# Mutations in a minibinder against the Sutterella exodeoxyribonuclease 7 small subunit

## Starting design

The starting design was a 69-residue minibinder that laid two helices against a helical surface of the Sutterella exodeoxyribonuclease 7 small subunit. All structures and binding changes were computed, not measured in the lab.

Target sequence: MTEAVQKPARPPEELSFEEALAELEALTSQMASGTVTLEESVKGYERGAKLLLRCRSELARAREAIERIRAENPGAAEGDSPF

Starting binder sequence: DRERIIRRIDKLIALVDLLPELLEVIADQIRDNRDASPDHRRRIERLKARFNRAWIEFLREVRRLRREI

Backbone model:
């Protein structure tokens, strides 16, 4: 019995923004090198698309968090209100 | 300034919104390249170059965001 443990890539939805970005940088470099097979290249671009969607999701989360702070503290640091 | 950070995040989102589909198109064109003609290869390379330009801009904006937070 051969247990050929393929090292499966982590699902993109488990990655942090920085982890997804680092993998994207590695994938884009690998695709530019020309050393991958045609099938490996296709899979790399398809995974890259998923990693980009993960990055977008994390950016949207960050945007929403900042927007919530602004809505909850509209004048906290402003000097237009006389005290 | 939180408003400037939100503007940068919005720019990053806009840059990234076009990129997943572009990568899917590149993958489809590579998969569909039955005989790897020079014209088809040139089309794929133009798509890759388009992605790379937007990707470089995205990375530059990420670095700008990091400096502000």
């Amino acid at each position: 019995m051969t247990e050929a443990v393929q090292k499966p890539a982590r699902p993109p939805e488990e990655l942090s923004f920085e982890e997804a970005l680092a993998e994207l940088e590695a994938l884009t470099s690998q695709m530019a090198s020309g050393t991958v097979t045609l099938e490996e290249s296709v899979k790399g671009y398809e995974r890259g698309a998923k990693l980009l969607l993960r990055c977008r999701s994390e950016l949207a989360r960050a945007r929403e968090a900042i927007e919530r702070i602004r809505a909850e503290n509209p004048g906290a640091a402003e000097g237009d209100s006389p005290f | 300034d939180r408003e400037r950070i939100i503007r940068r995040i919005d720019k990053l989102i806009a840059l990234v919104d076009l990129l997943p589909e572009l990568l899917e198109v590149i993958a489809d064109q590579i998969r569909d390249n039955r005989d790897a003609s020079p014209d088809h290869r040139r089309r794929i390379e133009r798509l890759k170059a388009r992605f790379n330009r937007a990707w470089i801009e995205f990375l530059r904006e990420v670095r700008r965001l990091r400096r502000e937070i």

Binder helix 1 ran along the target from R70 to L38, presenting a largely hydrophobic face that included I6, I9, I13, V16, L23 and I30. Binder D10, D17 and R31 formed salt bridges with target R63, R56 and E46, respectively. Helix 2 covered the target from F17 to T28, chiefly through W55 and F58, and its R66 paired with target E18. Each step mutated the running best, initially this design.

## Step 1: P20K/L23V/L59F

The P20K/L23V/L59F variant was predicted to perform worse than the running best. In helix 1, K20 lost proline's contacts with target A49 and L53, while the shorter V23 no longer reached target G48 or L52. In helix 2, F59 kept the leucine's partners. Thinner packing around target A49 may explain the decline.

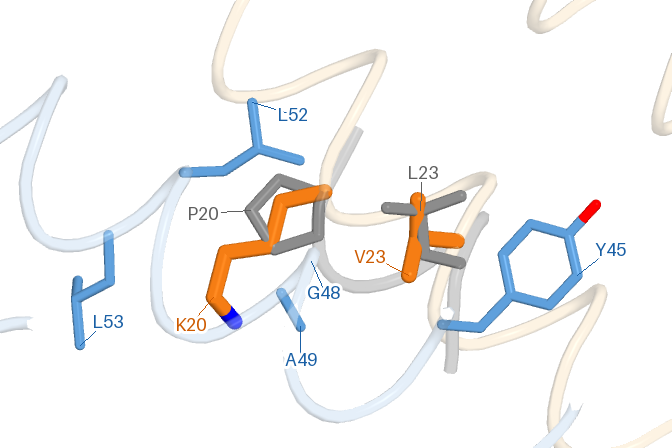
L23V and P20K near target Y45, A49 and L52, with old side chains in gray, new ones in orange and target residues in blue. Dashes in these pictures mark polar contacts in a single prediction; the text follows the consensus of the predictions, so the two can differ.

## Step 2: V16I/L59F

V16I/L59F appeared to compromise predicted binding. The larger I16 added target C55 to its contacts with L52 and R56, but binder F59 lost target L21, and binder W55 lost target L52. L59F had now featured in two declines, though never alone.

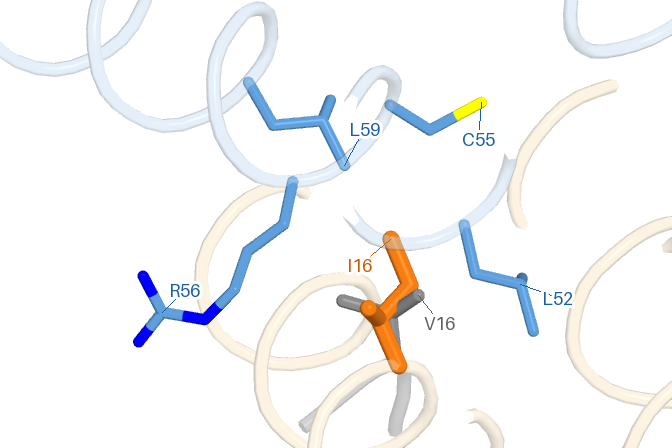
V16I beside target L52, C55 and R56.

## Step 3: I13W/V16Y/R66Y

Here I13W/V16Y/R66Y sharply lowered predicted binding, and the binder could not be placed reliably. Large aromatics may have crowded the target surface around L52, R56 and L59, where compact aliphatic side chains had sat. Tyrosine also lacked the charge that had paired binder R66 with target E18.

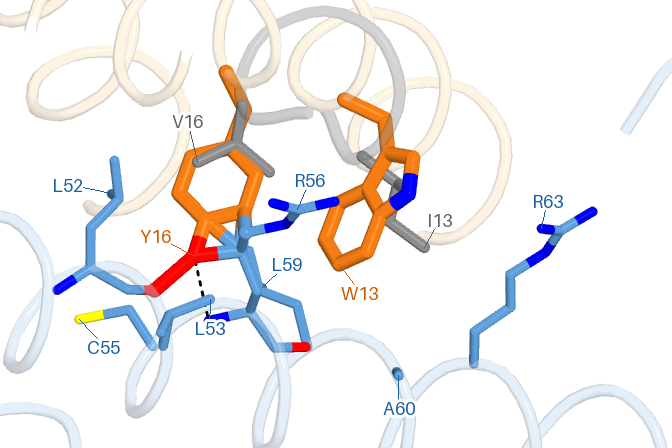
V16Y and I13W near target L52, R56 and L59.

## Step 4: R2T/I30V/R31Y

Once R2T/I30V/R31Y was introduced, the modelled binder became much weaker. T2 retained target I66 but not I69 or R70, and the shorter V30 lost target Y45. Y31 only grazed target V42 and E46, giving up the salt bridge. Both ends of helix 1 had thus lost contacts.

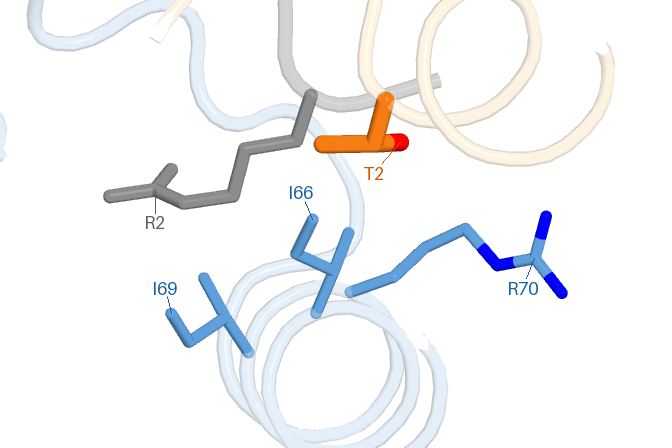
R2T near target I66, I69 and R70.

## Step 5: I9W/L19I/I30L

The combination I9W/L19I/I30L greatly worsened predicted binding and left the binder's position uncertain. Binder I9 had nestled among target L59, A62 and R63, a space plausibly too tight for tryptophan. The other mutations changed only side-chain branching, near target L52 and V42, and their effects could not be separated.

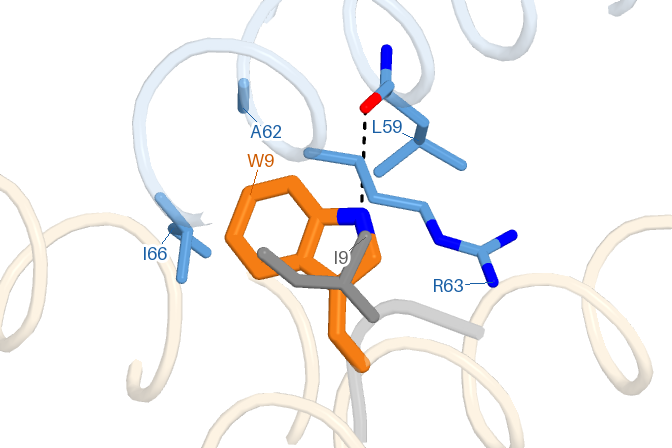
I9W among target L59, A62, R63 and I66.

## Step 6: I6W/L23F/F58M

Against the target, I6W/L23F/F58M performed far worse in prediction than the running best, with no dependable binding arrangement. Binder I6 had fitted against target R63, I66, E67 and R70, and binder L23 over target G48 and A49. Aromatics may have overfilled these sites, while M58 removed a ring that had touched target F17, L21 and L59.

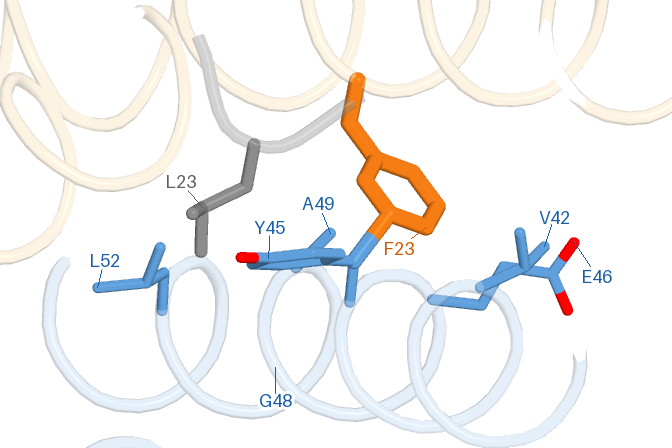
L23F near target Y45, G48, A49 and L52.

## Step 7: I6E/L19I

I6E/L19I appeared to compromise computed binding severely, and no trustworthy complex emerged. Despite the target's nearby arginines, E6 brought a charge to a site bordered by hydrophobic I66 and acidic E67, a likely mismatch. L19I, at a contact with target L52, may also have contributed.

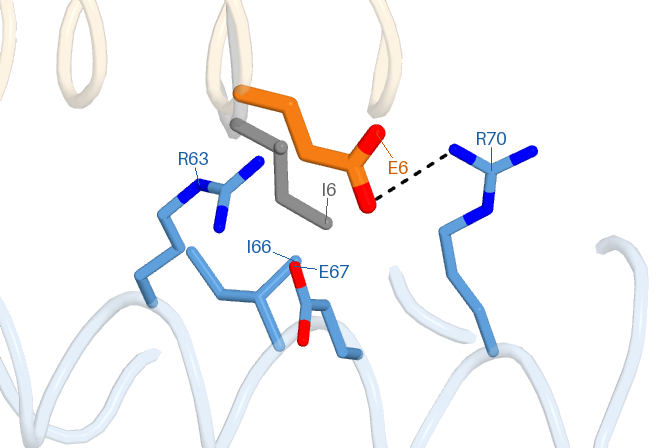
I6E near target R63, I66, E67 and R70.

## Step 8: E3Q/L19Q

E3Q/L19Q lowered predicted binding. Q3 lost the glutamate's faint contact with target R70. Q19 still touched target L52, but a polar amide is a poorer partner for leucine. The binder shifted, gaining some contacts while its I6 lost target R70 and its P20 lost target A49.

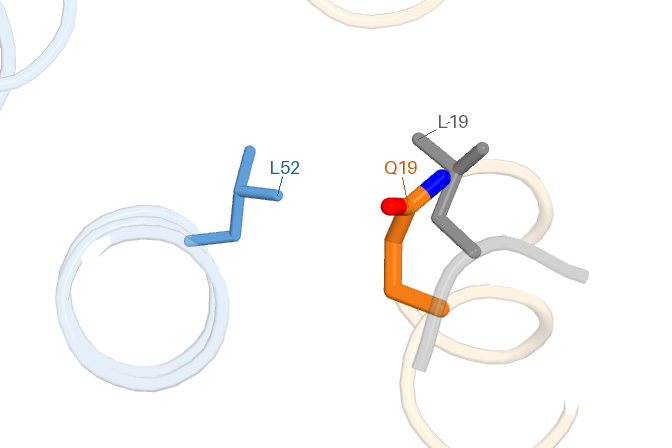
L19Q beside target L52, with the old binder superimposed on the new pose.

## Step 9: R2V/P20W/K48A

With R2V/P20W/K48A, the modelled binder was neither appreciably tighter nor weaker, and the running best was retained. V2 kept only target R70, and A48 no longer reached target Y45. W20 preserved proline's contacts with target A49, L52 and L53, suggesting that this position had room for a large ring.

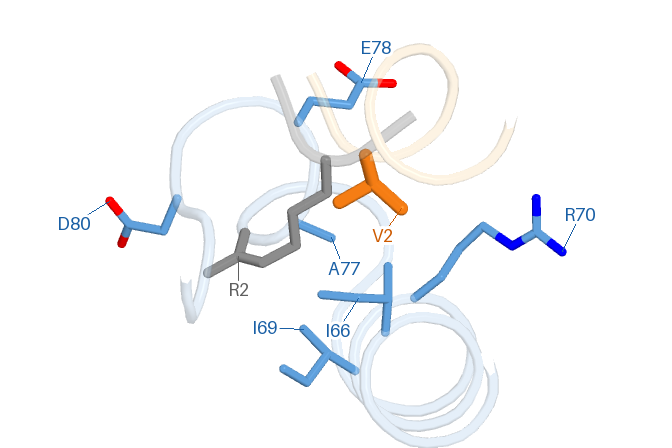
R2V near target I66, I69 and R70.

## Step 10: E24G/F58D

The pair E24G/F58D worsened predicted binding. G24 lost contact with target A49. D58 exchanged hydrophobic packing against target F17, L21 and L59 for a salt bridge with target R56, and the binder sat differently. The new charge pair apparently did not make up for the losses.

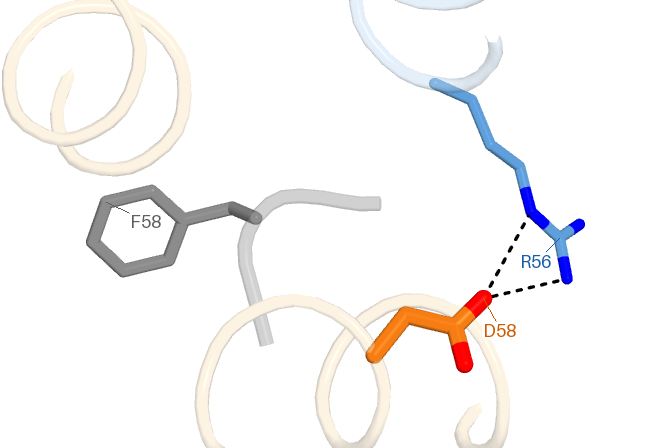
F58D beside target R56, with the old binder superimposed on the new pose.

## Step 11: R2A/E24P/K48Q

The R2A/E24P/K48Q variant was predicted to perform far worse than the running best. A2 retained only target R70, Q48 hydrogen-bonded to target Y45, and P24 lost target A49. Proline lacks the backbone hydrogen-bond donor that a helix needs, so a second one close to binder P20 may have distorted helix 1.

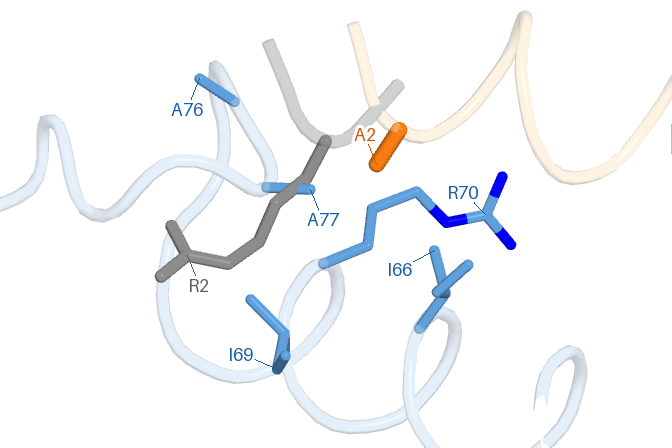
R2A near target I66, I69 and R70.

## Step 12: L12K/E24Q

In the calculations, L12K/E24Q appeared to damage binding badly, leaving the binder without a well-defined placement. K12 put a charge where leucine had met target L59. This seemed the likelier cause, since E24Q, beside target A49, preserved side-chain size, but neither was tested alone.

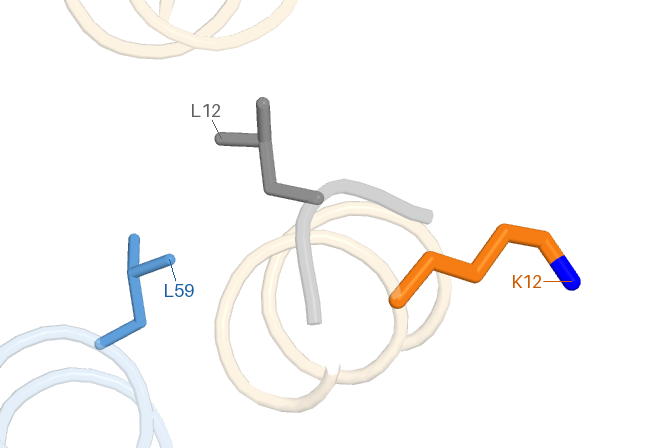
L12K beside target L59, with the variant superimposed on the earlier design's pose.

## Step 13: I13V/I26V

Here I13V/I26V greatly reduced predicted binding, and the complex could not be modelled reliably. Binder I13 had lain against target R56 and L59, and binder I26 against target Y45. Each mutation removed just one carbon, suggesting that at least one site depended on isoleucine's full reach.

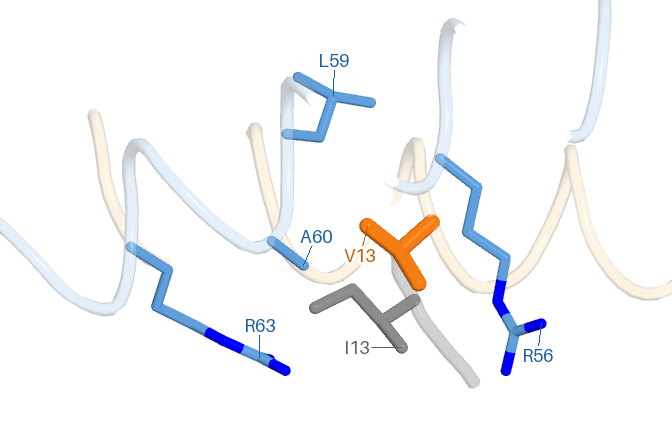
I13V near target R56, L59, A60 and R63.

## Step 14: R2A/I30L

Once R2A/I30L was introduced, the design was predicted to bind more tightly and became the running best. A2 kept only target R70. L30 touched target L38 and Y45, while binder positions 27 and 30 both lost packing against target V42. These contacts did not explain the gain, although alanine and leucine both favor helices. Each mutation had earlier appeared in a much weaker variant, whose decline probably came from its other changes.

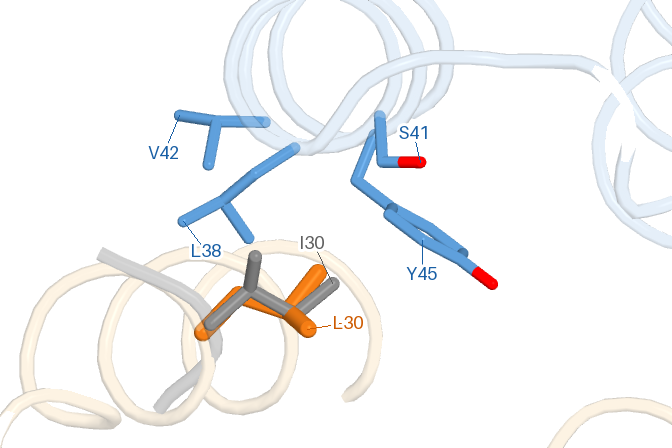
I30L near target L38, S41, V42 and Y45.

## Step 15: I9S/D17G/A27Y

Adding I9S/D17G/A27Y to the new running best greatly worsened predicted binding, and no credible placement remained. S9 removed hydrophobic bulk beside target L59 and A62. G17 could not form the salt bridge to target R56, and Y27 added a ring where alanine had only brushed target V42, Y45 and E46. Any of these could have contributed.

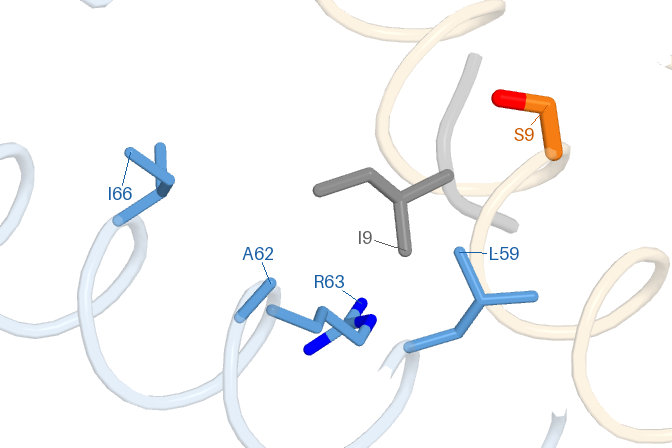
I9S near target L59, A62 and R63, with the variant superimposed on the earlier design's pose.

## Step 16: V16A/P20A/W55F

The V16A/P20A/W55F variant was predicted to perform better than the running best and replaced it. All three smaller side chains gave up target L52. A16 kept target R56, A20 kept target A49 and L53, and F55 kept target L24, E25 and T28 but lost L21. Binder F58 moved its contact from target L59 to L21, and binder I13 gained target A60. Reduced bulk and removal of a mid-helix proline may have improved the fit, but no mutation was isolated.

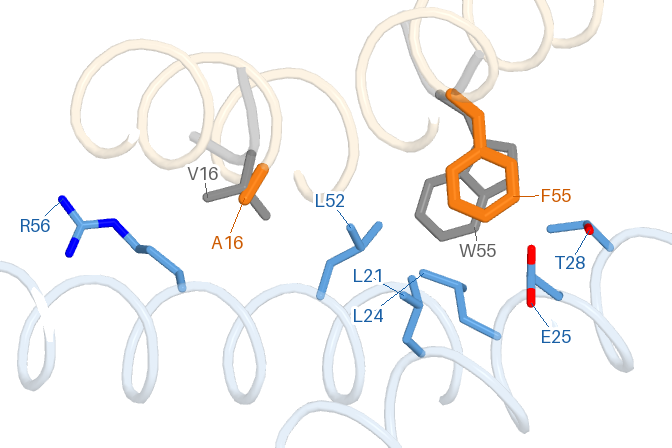
W55F and V16A near target L24, E25, T28, L52 and R56.

## Step 17: A16G/D35E/F58I

A16G/D35E/F58I appeared to compromise predicted binding heavily. G16 lost target R56 and only skimmed target L52, while I58 barely reached target L21. Loop position 35 had no lasting target contact before or after. Neighboring residues gained contacts, but these apparently did not offset a helix-loosening glycine and the missing ring.

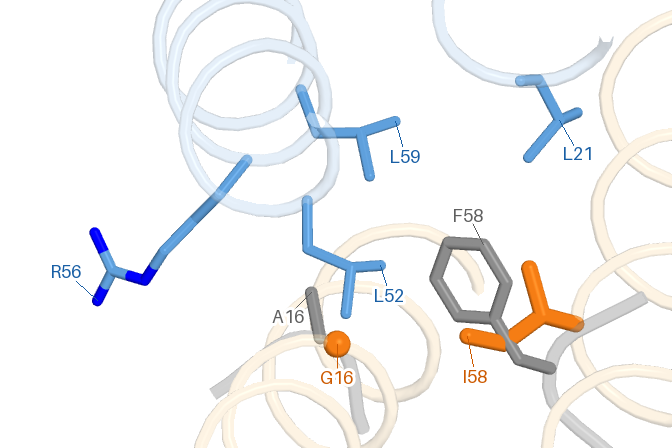
F58I and A16G near target L21, L52, R56 and L59.

## Step 18: D10F/A16D/A27R

D10F/A16D/A27R lowered predicted binding steeply. F10 traded the salt bridge with target R63 for contacts with target L59 and A60. Binder D16 and R27 formed new salt bridges with target R56 and E46, respectively. However, the binder shifted: its I6 lost target I66 and E67, its I9 lost target A62, and its E3 approached the like-charged target E67. These disruptions probably outweighed the new pairs.

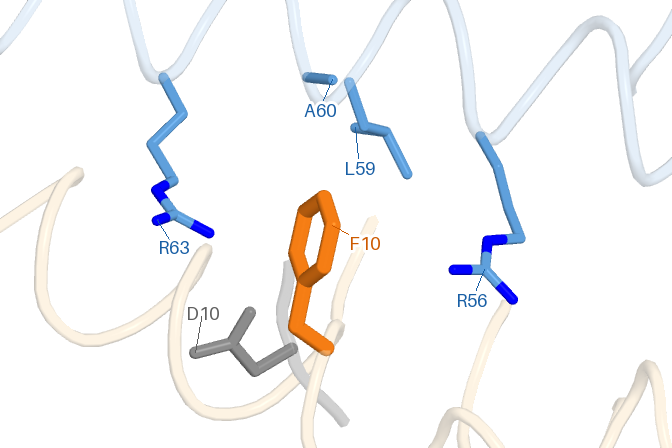
D10F near target L59, A60 and R63, with the old binder superimposed on the new pose.

## Overall best design

The best design came from step 16 and carried R2A/V16A/P20A/I30L/W55F. It had a confidently modelled interface and was predicted to bind far better than the start.

Final binder sequence: DAERIIRRIDKLIALADLLAELLEVIADQLRDNRDASPDHRRRIERLKARFNRAFIEFLREVRRLRREI

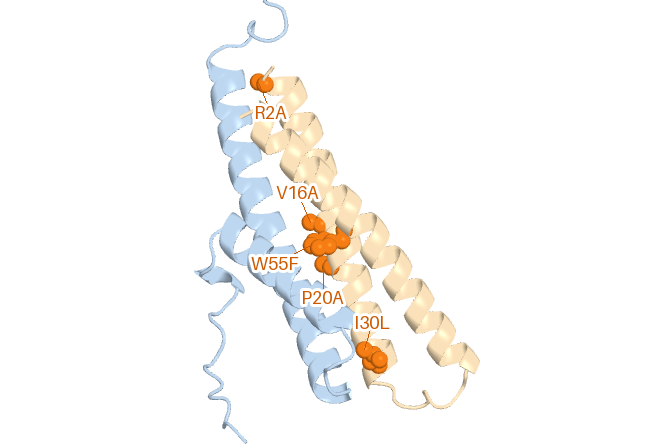
The whole final complex, with the target in pale blue, the binder in pale orange and side chains that differ from the start as orange spheres.

## What the target wants from a binder

Because mutations were always combined, preferences at single positions remain inferences. The predictions favored a medium-sized aliphatic face on binder helix 1: I6, I9, L12 and I13 against the target from R56 to E67, L19 and L23 against target L52, and I26 and L30 against target Y45. Every variant that altered position 6, 9, 12, 13, 19, 23 or 26 declined. Alanine suited binder positions 16 and 20, although 20 also tolerated tryptophan, and the long side chains at 2 and 48 appeared dispensable.

On helix 2, the predictions favored phenylalanines at 55 and 58 and leucine at 59, covering the target from L21 to T28. The best design also kept E24 beside target A49, and the salt bridges from binder D10, D17, R31 and R66 to target R63, R56, E46 and E18, respectively. The predictions argued against bulky aromatics or polar groups on the aliphatic face, glycine or added proline within helix 1, and new salt bridges made at the expense of hydrophobic packing.